# Designing a nanobody against biotin carboxyl carrier protein

The target was a bacterial biotin carboxyl carrier protein, the subunit of acetyl-CoA carboxylase that carries biotin.

Target sequence: MDIRKIKKLIEMLEASGIAELEITEGEESVRISRYGQTPPMPAMPYPPQAYNLAPPPAASAPAAEAAPASKPAPDGKIIRSPMVGTFYNAPAPDADPFVKLGDDIKAGDTVCIIEAMKMFNRIEADFGGKIVEILVENGQPVEYDEPLFVVK

Starting nanobody: QVQLQESGGGLVQAGGSLRLSCAASGRISVVYLMGWYRQAPGKERELVATINSYGNTDYADSVRGRFTIARDNAKNTVYLQMNSLNPEDTAVYYCNAAAWDSSSRTFDEYWGQGTQVTVSS

Predicted structure:
Amino acid sequence: MDIRKIKKLIEMLEASGIAELEITEGEESVRISRYGQTPPMPAMPYPPQAYNLAPPPAASAPAAEAAPASKPAPDGKIIRSPMVGTFYNAPAPDADPFVKLGDDIKAGDTVCIIEAMKMFNRIEADFGGKIVEILVENGQPVEYDEPLFVVK
Amino acid sequence: QVQLQESGGGLVQAGGSLRLSCAASGRISVVYLMGWYRQAPGKERELVATINSYGNTDYADSVRGRFTIARDNAKNTVYLQMNSLNPEDTAVYYCNAAAWDSSSRTFDEYWGQGTQVTVSS
């Protein structure tokens, strides 16, 4: 395990806001944690009580009403941003987009670029299918894990 | 296929300057990233400088402030202006490019044959 790789992992951990990172390489593993135990605890299953809690004040207009609890999961797979940054849909400012609505893609296809800290990161699809929705626009800021594309 | 043609290498005295050029030709839709690597005898090939289609540049620490990378997108050509050269800069300099292939939806990587730069003391 190279100390330079470990240092880079620590920097990525700090930049991404992740509380814990563990990497296994062959028979070696490195675990880096900013807070020891993970608070909050992401793996805890809880009863479905999102609808009974700090009650929606006037359950009229807020998120509780705008079909949020009843919106079905999208029919398909979602390509999400691996980082905070700015979404770009093309390999150059004047070029055609990487993908368009209705395009068939394969795992390994480049679908967008996310610019973070003046670095342009190419985002590849992990799976294949047809682009049925594009959820962001060129130049739009995106957050970690923000949905970008819906693929069926 | 893309072909990369380097030029501009040669022999120069320490403190001198050279300008390398690398032109991409062939069947290309968009060249996203172009750059220069170098390999001195007995050493591994190392990054010198890159520039992407959005104009962002990156430099190795050993050349920052002395070398300047620029590109002419209309000609698909990248330039490396090398100033204040010292003997440690002696190496074969290789052009590198990543070109977008819309049919495969991937980036393909290409390398030039290299051009020798020799800096005498």

Every structure and change in binding described here was computed, not measured. Residues are numbered sequentially along each chain, without an antibody numbering scheme, and substitutions always refer to the binder.

The starting nanobody used all three binding loops. In CDR1, Val30 and Tyr32 rested against target Pro91 and Ile113, respectively. In CDR2, Ser53 and Tyr54 held the target's Ala90 to Pro93 loop. In CDR3, Trp100 and Phe107 met target Phe98, while Arg105 paired with target Asp103 and Asp109.

Trial 1. The substitution p.Trp100Tyr reduced a double ring that lay against target Pro91, Phe98 and Thr110. I'd call it a predicted winner for binding, and it became the running best. Tyr100 kept the first two contacts, while binder Arg105 gained a hydrogen bond to target Thr110 and lost its packing against target Asp103. The smaller ring may have let CDR3 settle more comfortably.

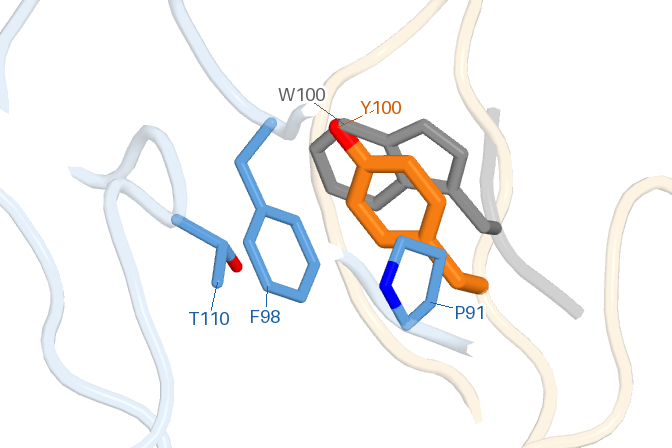
The p.Trp100Tyr site, with the old side chain gray, the new one orange, and target Pro91, Phe98 and Thr110 blue. The close-ups each come from a single predicted structure, whose polar contacts are dashed; the description keeps to bonds found in a majority of the models.

Trial 2. Next, p.Ala98His enlarged a CDR3 residue that had no consistent contact with the target. Computationally, this binder bound far less favorably than the running best and was dropped. No reliable pose emerged, so it is only a guess that histidine lacked room among the neighbors it had in this design.

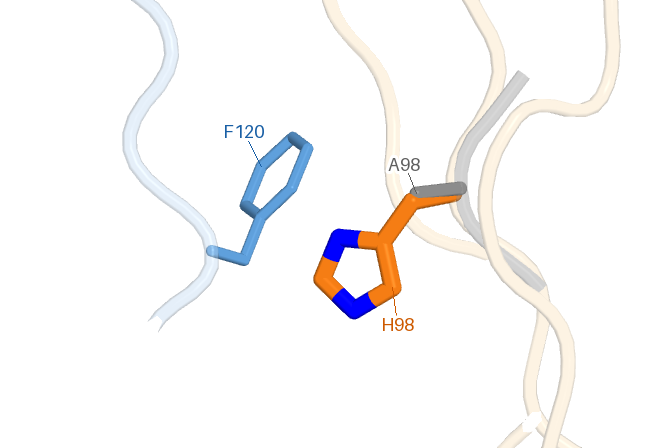
The p.Ala98His site with target Phe120.

Trial 3. With p.Ser53Asp, an acid replaced the serine that touched target Ala92 and hydrogen-bonded to the backbone of target Pro91. Binding-wise, the variant was predicted to be severely impaired, so serine stayed. The binder could not be placed with confidence. Unlike serine, a charged aspartate side chain cannot donate a hydrogen bond, which probably made it a poor partner for that backbone.

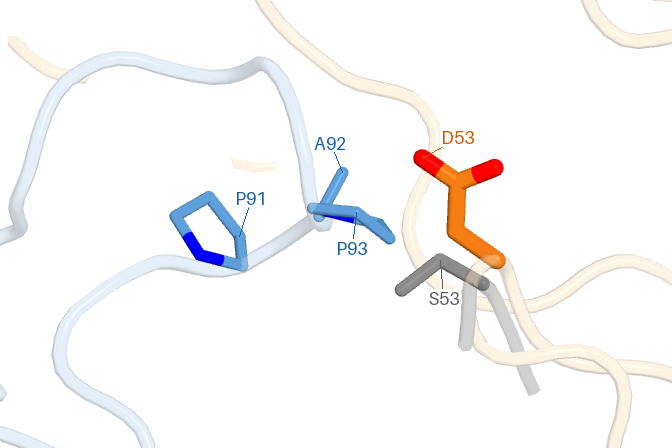
The p.Ser53Asp site with target Pro91, Ala92 and Pro93.

Trial 4. This trial combined p.Tyr54Ile, p.Asn56Tyr and p.Tyr100Asp. Tyr54 had lain against target Tyr88, Ala92 and Pro93 and bonded to the target's Ala90 backbone. Asn56 had grazed target Glu115, and Tyr100 had covered target Pro91 and Phe98. When these substitutions entered the running best, predicted binding weakened greatly, and they were discarded. The pose was uncertain. Removing two rings from largely nonpolar patches was a plausible cause, though no single change could be blamed.

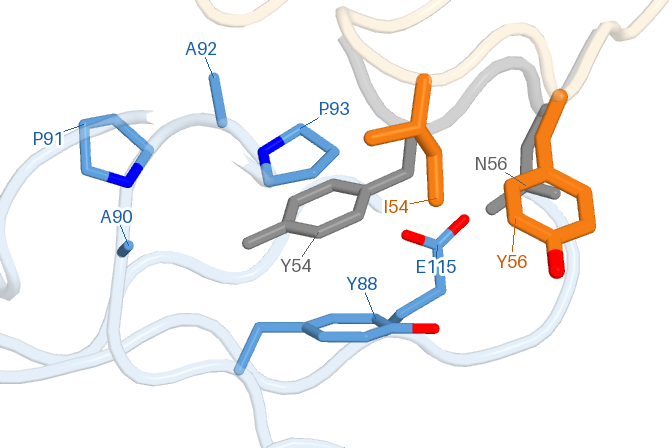
The p.Tyr54Ile and p.Asn56Tyr sites with target Tyr88, Ala90 to Pro93, and Glu115.

Trial 5. Here p.Ser53Phe came with p.Arg105Val and p.Phe107Tyr. Ser53 had held the target's Pro91 backbone, Arg105 had formed salt bridges with target Asp103 and Asp109, and Phe107 had touched target Phe98, Thr110, Phe120 and Arg122. The affinity prediction was a steep decline from the running best, which stood. There was no dependable pose to inspect, but valine could not have replaced arginine's charge or reach.

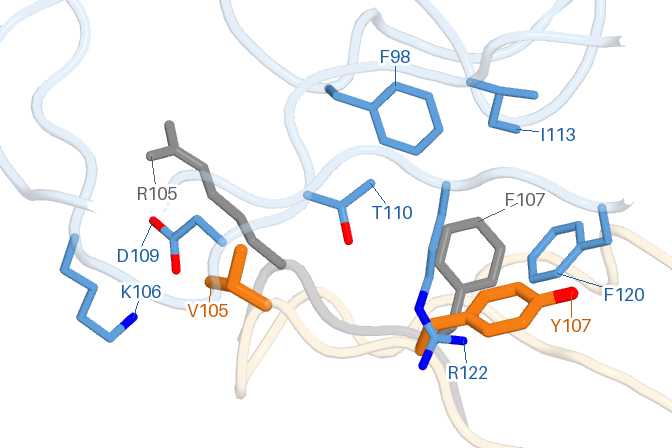
The p.Arg105Val and p.Phe107Tyr sites with target Phe98, Asp109, Thr110 and Arg122.

Trial 6. The pair p.Ser104Arg and p.Thr106Lys added positive charge to CDR3. Ser104 had only brushed target Lys106 and Asp109, and Thr106 had skimmed target Gly108 and Thr110. I'd call the pair a winner for modelled binding, and both were carried forward. Arg104 made only glancing contact with target Asp109, but binder Lys106 hydrogen-bonded to the target's Gly108 backbone. That bond may have helped, as may the extra charge near an acidic patch.

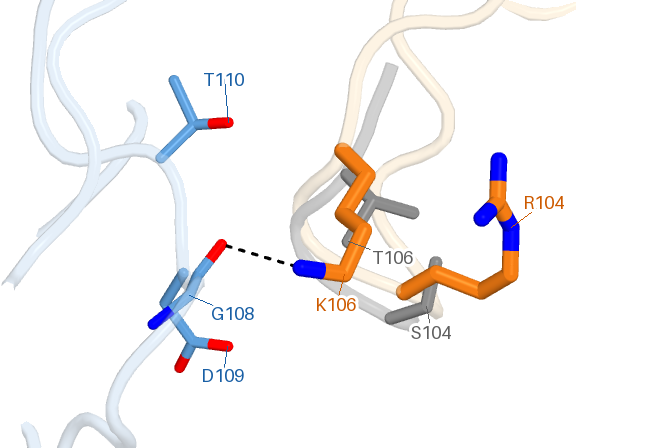
The p.Thr106Lys and p.Ser104Arg sites with target Gly108, Asp109 and Thr110.

Trial 7. The substitutions were p.Tyr32Asp, p.Asn56Glu and p.Arg105Phe. Tyr32 had rested on target Ile113 and Phe120 and hydrogen-bonded to target Glu115. Asn56 had bonded to target Tyr88, and Arg105 had bridged the two target aspartates. Computationally, the variant bound much less favorably than the running best and was set aside. It had no convincing pose. Adding acids near target Glu115 while removing arginine's salt bridges probably spoiled the charge match.

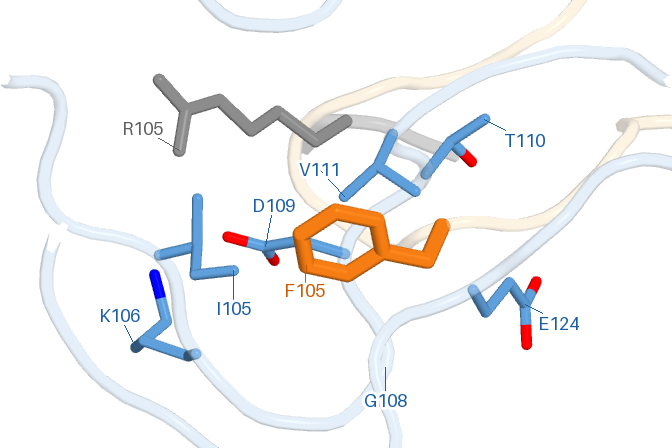
The p.Arg105Phe site with target Ile105, Asp109, Thr110 and Glu124.

Trial 8. This trial brought together p.Leu33Gln, p.Ala98His and p.Phe107Leu. By now Leu33 and Ala98 both touched target Phe120, while Phe107 lay against target Phe98, Thr110, Ile113 and Arg122. Binding-wise, the variant was predicted to be improved, and it became the running best. Gln33 and His98 stayed against target Phe120. Leu107 nestled against target Ile113 and Arg122 and made backbone hydrogen bonds to target Thr110 and Arg122, while binder Asp108 gained a salt bridge to that arginine. The histidine had fared badly in trial 2, so its altered surroundings, perhaps the smaller residue at binder position 107, may have made room for it.

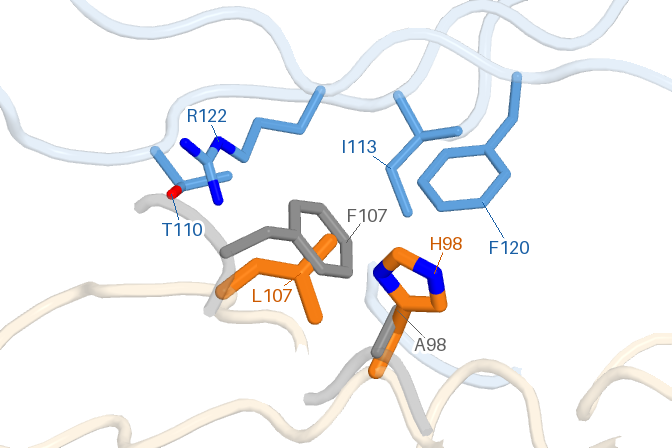
The p.Phe107Leu and p.Ala98His sites with target Thr110, Ile113, Phe120 and Arg122.

Trial 9. Next came p.Tyr32Gln, p.Gln33Leu and p.Tyr54Gly. Tyr32 and Gln33 had shared target Phe120, Tyr32 had also bonded to target Glu115, and Tyr54 had lined the target's Ala90 to Pro93 loop. With these substitutions in the running best, computed binding weakened sharply, and none was kept. Gln32 still met the nonpolar surface but lacked the hydrogen bond, Leu33 scarcely reached target Phe120, and Gly54 made no lasting contact. Binder Ser53 also released the loop, suggesting that Tyr54 had helped hold its neighbor in place.

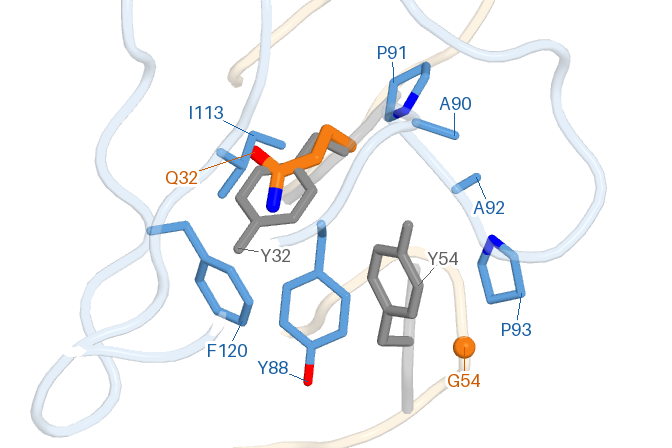
The p.Tyr32Gln and p.Tyr54Gly sites with target Tyr88, Pro91, Ile113 and Phe120.

Trial 10. The set p.Tyr54Arg, p.Tyr100Val and p.Asp108Gly replaced, respectively, the ring on the target's Ala90 to Pro93 loop, the ring on target Pro91 and Phe98, and the acid paired with target Arg122. Predicted affinity fell far below that of the running best, which was retained. No trustworthy placement was found. Giving up two aromatic contacts and a salt bridge together was probably too costly.

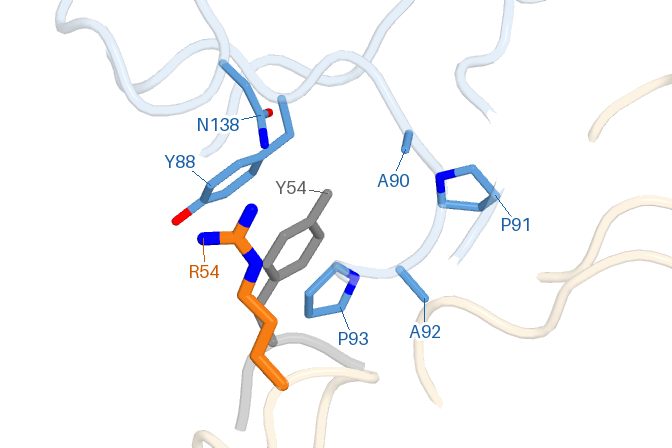
The p.Tyr54Arg site with target Tyr88, Ala90 to Pro93, and Asn138.

Trial 11. CDR2 received p.Asn52Arg, p.Thr57Ile and p.Asp58Asn. Asn52 had hydrogen-bonded to target Glu115, Thr57 had no regular partner, and Asp58 had formed a salt bridge with target Lys118. I'd call this set a predicted winner, and it became the running best. The binder shifted, and Arg52 formed a salt bridge with target Glu115 and a hydrogen bond to the target's Ala116 backbone. Tyr54 added a bond to the target's Ala92 backbone, Ile57 remained unengaged, and Asn58 lacked the old salt bridge. The gains around Arg52 and Tyr54 plausibly outweighed that loss, though no substitution was tested alone.

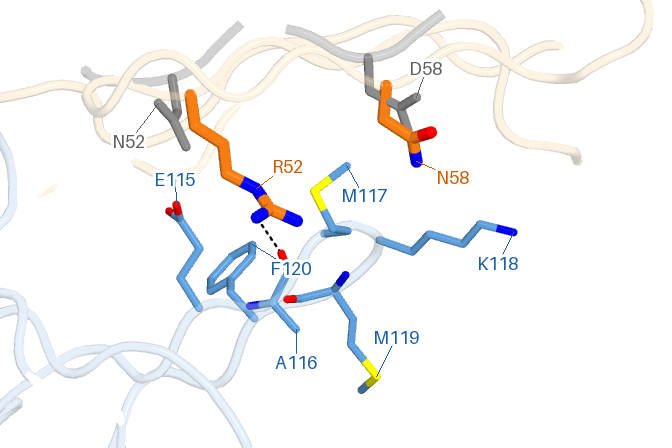
The p.Asn52Arg and p.Asp58Asn sites with target Glu115 to Phe120.

Trial 12. The substitution p.Asn58Gln lengthened a side chain that had just grazed target Met117 and Lys118. Computationally, the variant bound comparably to the running best, so asparagine stayed. Gln58 did settle against target Lys118, but a neutral contact with a flexible lysine apparently added little.

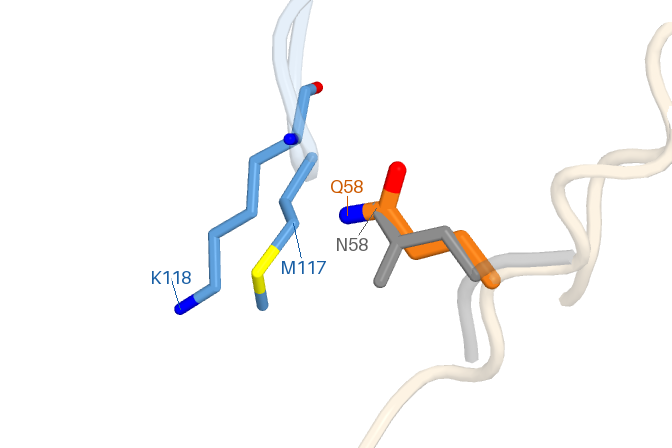
The p.Asn58Gln site with target Met117 and Lys118.

Trial 13. Here p.Tyr54Ile joined p.Arg105Lys and p.Lys106Pro. Tyr54 had bonded to the target backbone at Ala90 and Ala92, and binder Lys106 at target Gly108. Besides its salt bridges, Arg105 had bonded to the backbone of target Phe98 and Asp104. Binding-wise, the variant was predicted to be greatly impaired and was rejected. Its pose was unresolved. Lysine kept the charge but probably could not reproduce arginine's network, while isoleucine lacked tyrosine's ring and hydroxyl, and proline may have distorted CDR3.

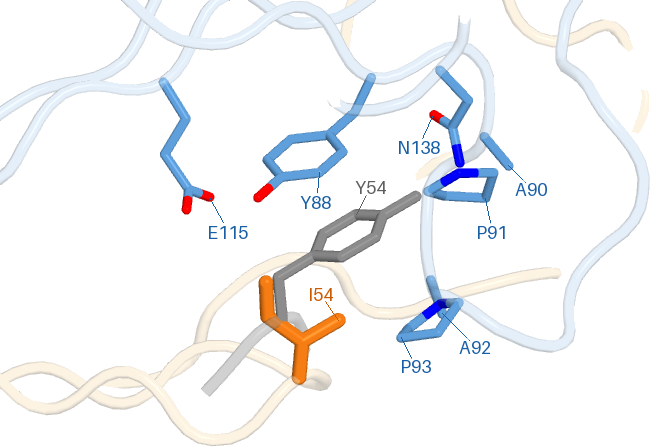
The p.Tyr54Ile site with target Tyr88 and Ala90 to Pro93.

Trial 14. This trial combined p.Tyr54Glu, p.Tyr100Phe and p.Arg105Ser. The old residues had engaged, respectively, the target's Ala90 to Pro93 loop, its Pro91 and Phe98 patch, and its aspartate pair. When the three entered the running best, modelled binding weakened drastically, and they were not kept. No clear pose emerged. The changes at binder positions 54 and 105 seemed likelier causes than the conservative phenylalanine, but the effects could not be separated.

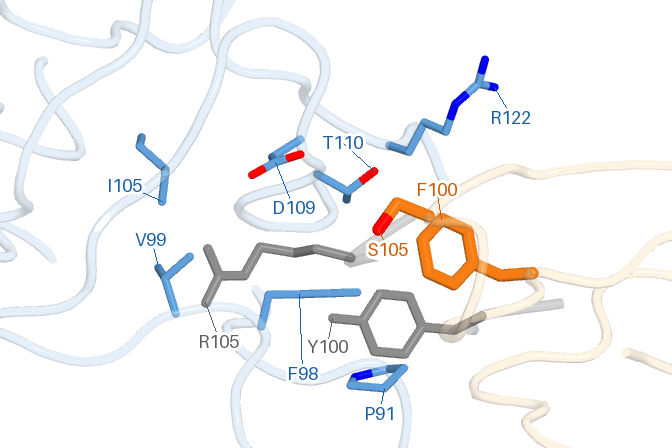
The p.Arg105Ser and p.Tyr100Phe sites with target Pro91, Phe98, Asp109 and Thr110.

Trial 15. The substitutions were p.Gln33Asp, p.Arg52Asn and p.Leu107Phe. Gln33 had touched target Phe120, Arg52 had paired with target Glu115, and Leu107 had made backbone bonds to target Thr110 and Arg122. The affinity prediction was a decline from the running best, which stayed. In a shifted pose, Asp33 and Asn52 hardly reached their partners, and Phe107 gained contact with target Phe98 but lacked the backbone bonds. The extra packing apparently did not repay the lost polar contacts.

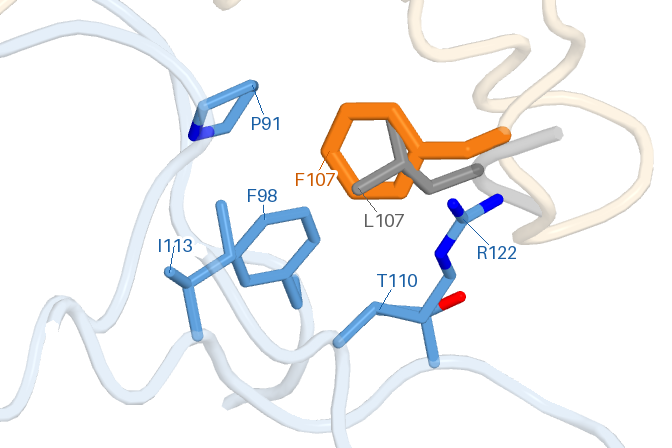
The p.Leu107Phe site with target Phe98, Thr110, Ile113 and Arg122.

Trial 16. Here p.Tyr32Trp came with p.Gln33Arg and p.Tyr54His. Tyr32 had engaged target Ile113, Glu115 and Phe120, Gln33 had touched target Phe120, and Tyr54 had spanned target Tyr88 and the adjoining loop. I'd call this set a heavy loser for predicted binding, and it was dropped. The pose moved, and although Trp32 and Arg33 still met target Phe120, the bond from position 32 to target Glu115 was gone. His54 touched only target Pro93. Losing both tyrosines' hydrogen bonds likely contributed.

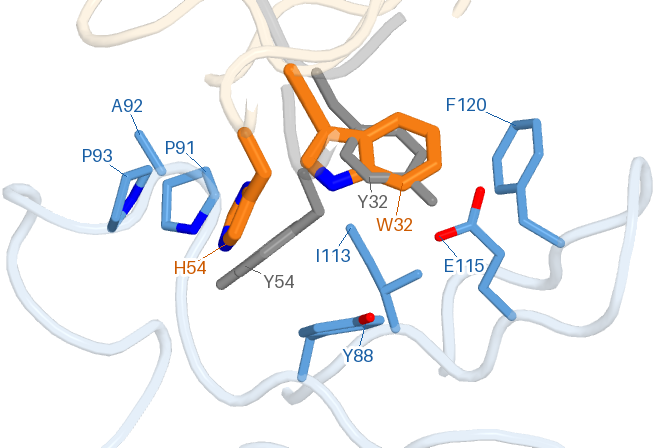
The p.Tyr54His and p.Tyr32Trp sites with target Tyr88, Pro93, Ile113, Glu115 and Phe120.

Trial 17. The substitution p.Tyr100Pro replaced the aromatic ring resting on target Pro91 and Phe98. Computationally, the variant bound far less favorably than the running best, so tyrosine stayed. Pro100 made no stable contact, the binder shifted, and its Lys106 let go of target Gly108. Proline probably both vacated the patch and reshaped CDR3.

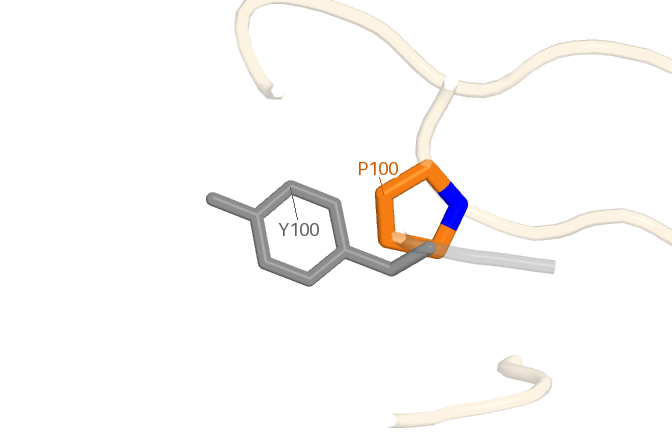
A close-up of p.Tyr100Pro in the binder.

The overall best design came from trial 11. It had a confidently modelled interface and was predicted to bind far better than the start. It carried p.Leu33Gln, p.Asn52Arg, p.Thr57Ile, p.Asp58Asn, p.Ala98His, p.Trp100Tyr, p.Ser104Arg, p.Thr106Lys and p.Phe107Leu.

Final sequence: QVQLQESGGGLVQAGGSLRLSCAASGRISVVYQMGWYRQAPGKERELVATIRSYGNINYADSVRGRFTIARDNAKNTVYLQMNSLNPEDTAVYYCNAHAYDSSRRKLDEYWGQGTQVTVSS

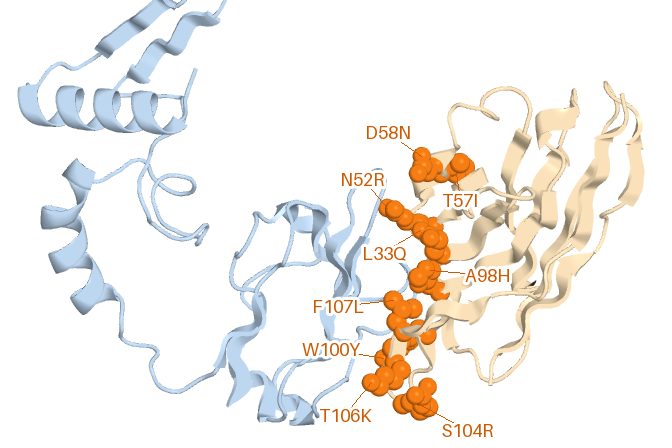
The final complex, with the target pale blue, the binder pale orange, and side chains that differ from the start as orange spheres.

For this target, the predictions favored tyrosines on three largely nonpolar patches: binder Tyr54 along the target's Ala90 to Pro93 loop, Tyr100 on target Pro91 and Phe98, and Tyr32 on target Ile113 and Phe120. They also favored a small hydrogen-bond donor at binder position 53, and arginines facing the acids, with Arg105 at target Asp103 and Asp109 and Arg52 at target Glu115. Binder Lys106 and Leu107 added hydrogen bonds along CDR3, while Gln33 and His98 rested on target Phe120.

The predictions argued against aspartate at binder position 53, proline at 100, and histidine at 98 without accompanying changes. Every variant that replaced binder Tyr32, Tyr54 or Arg105 was also predicted to bind far worse, so those residues looked worth preserving, although each was only ever changed alongside others.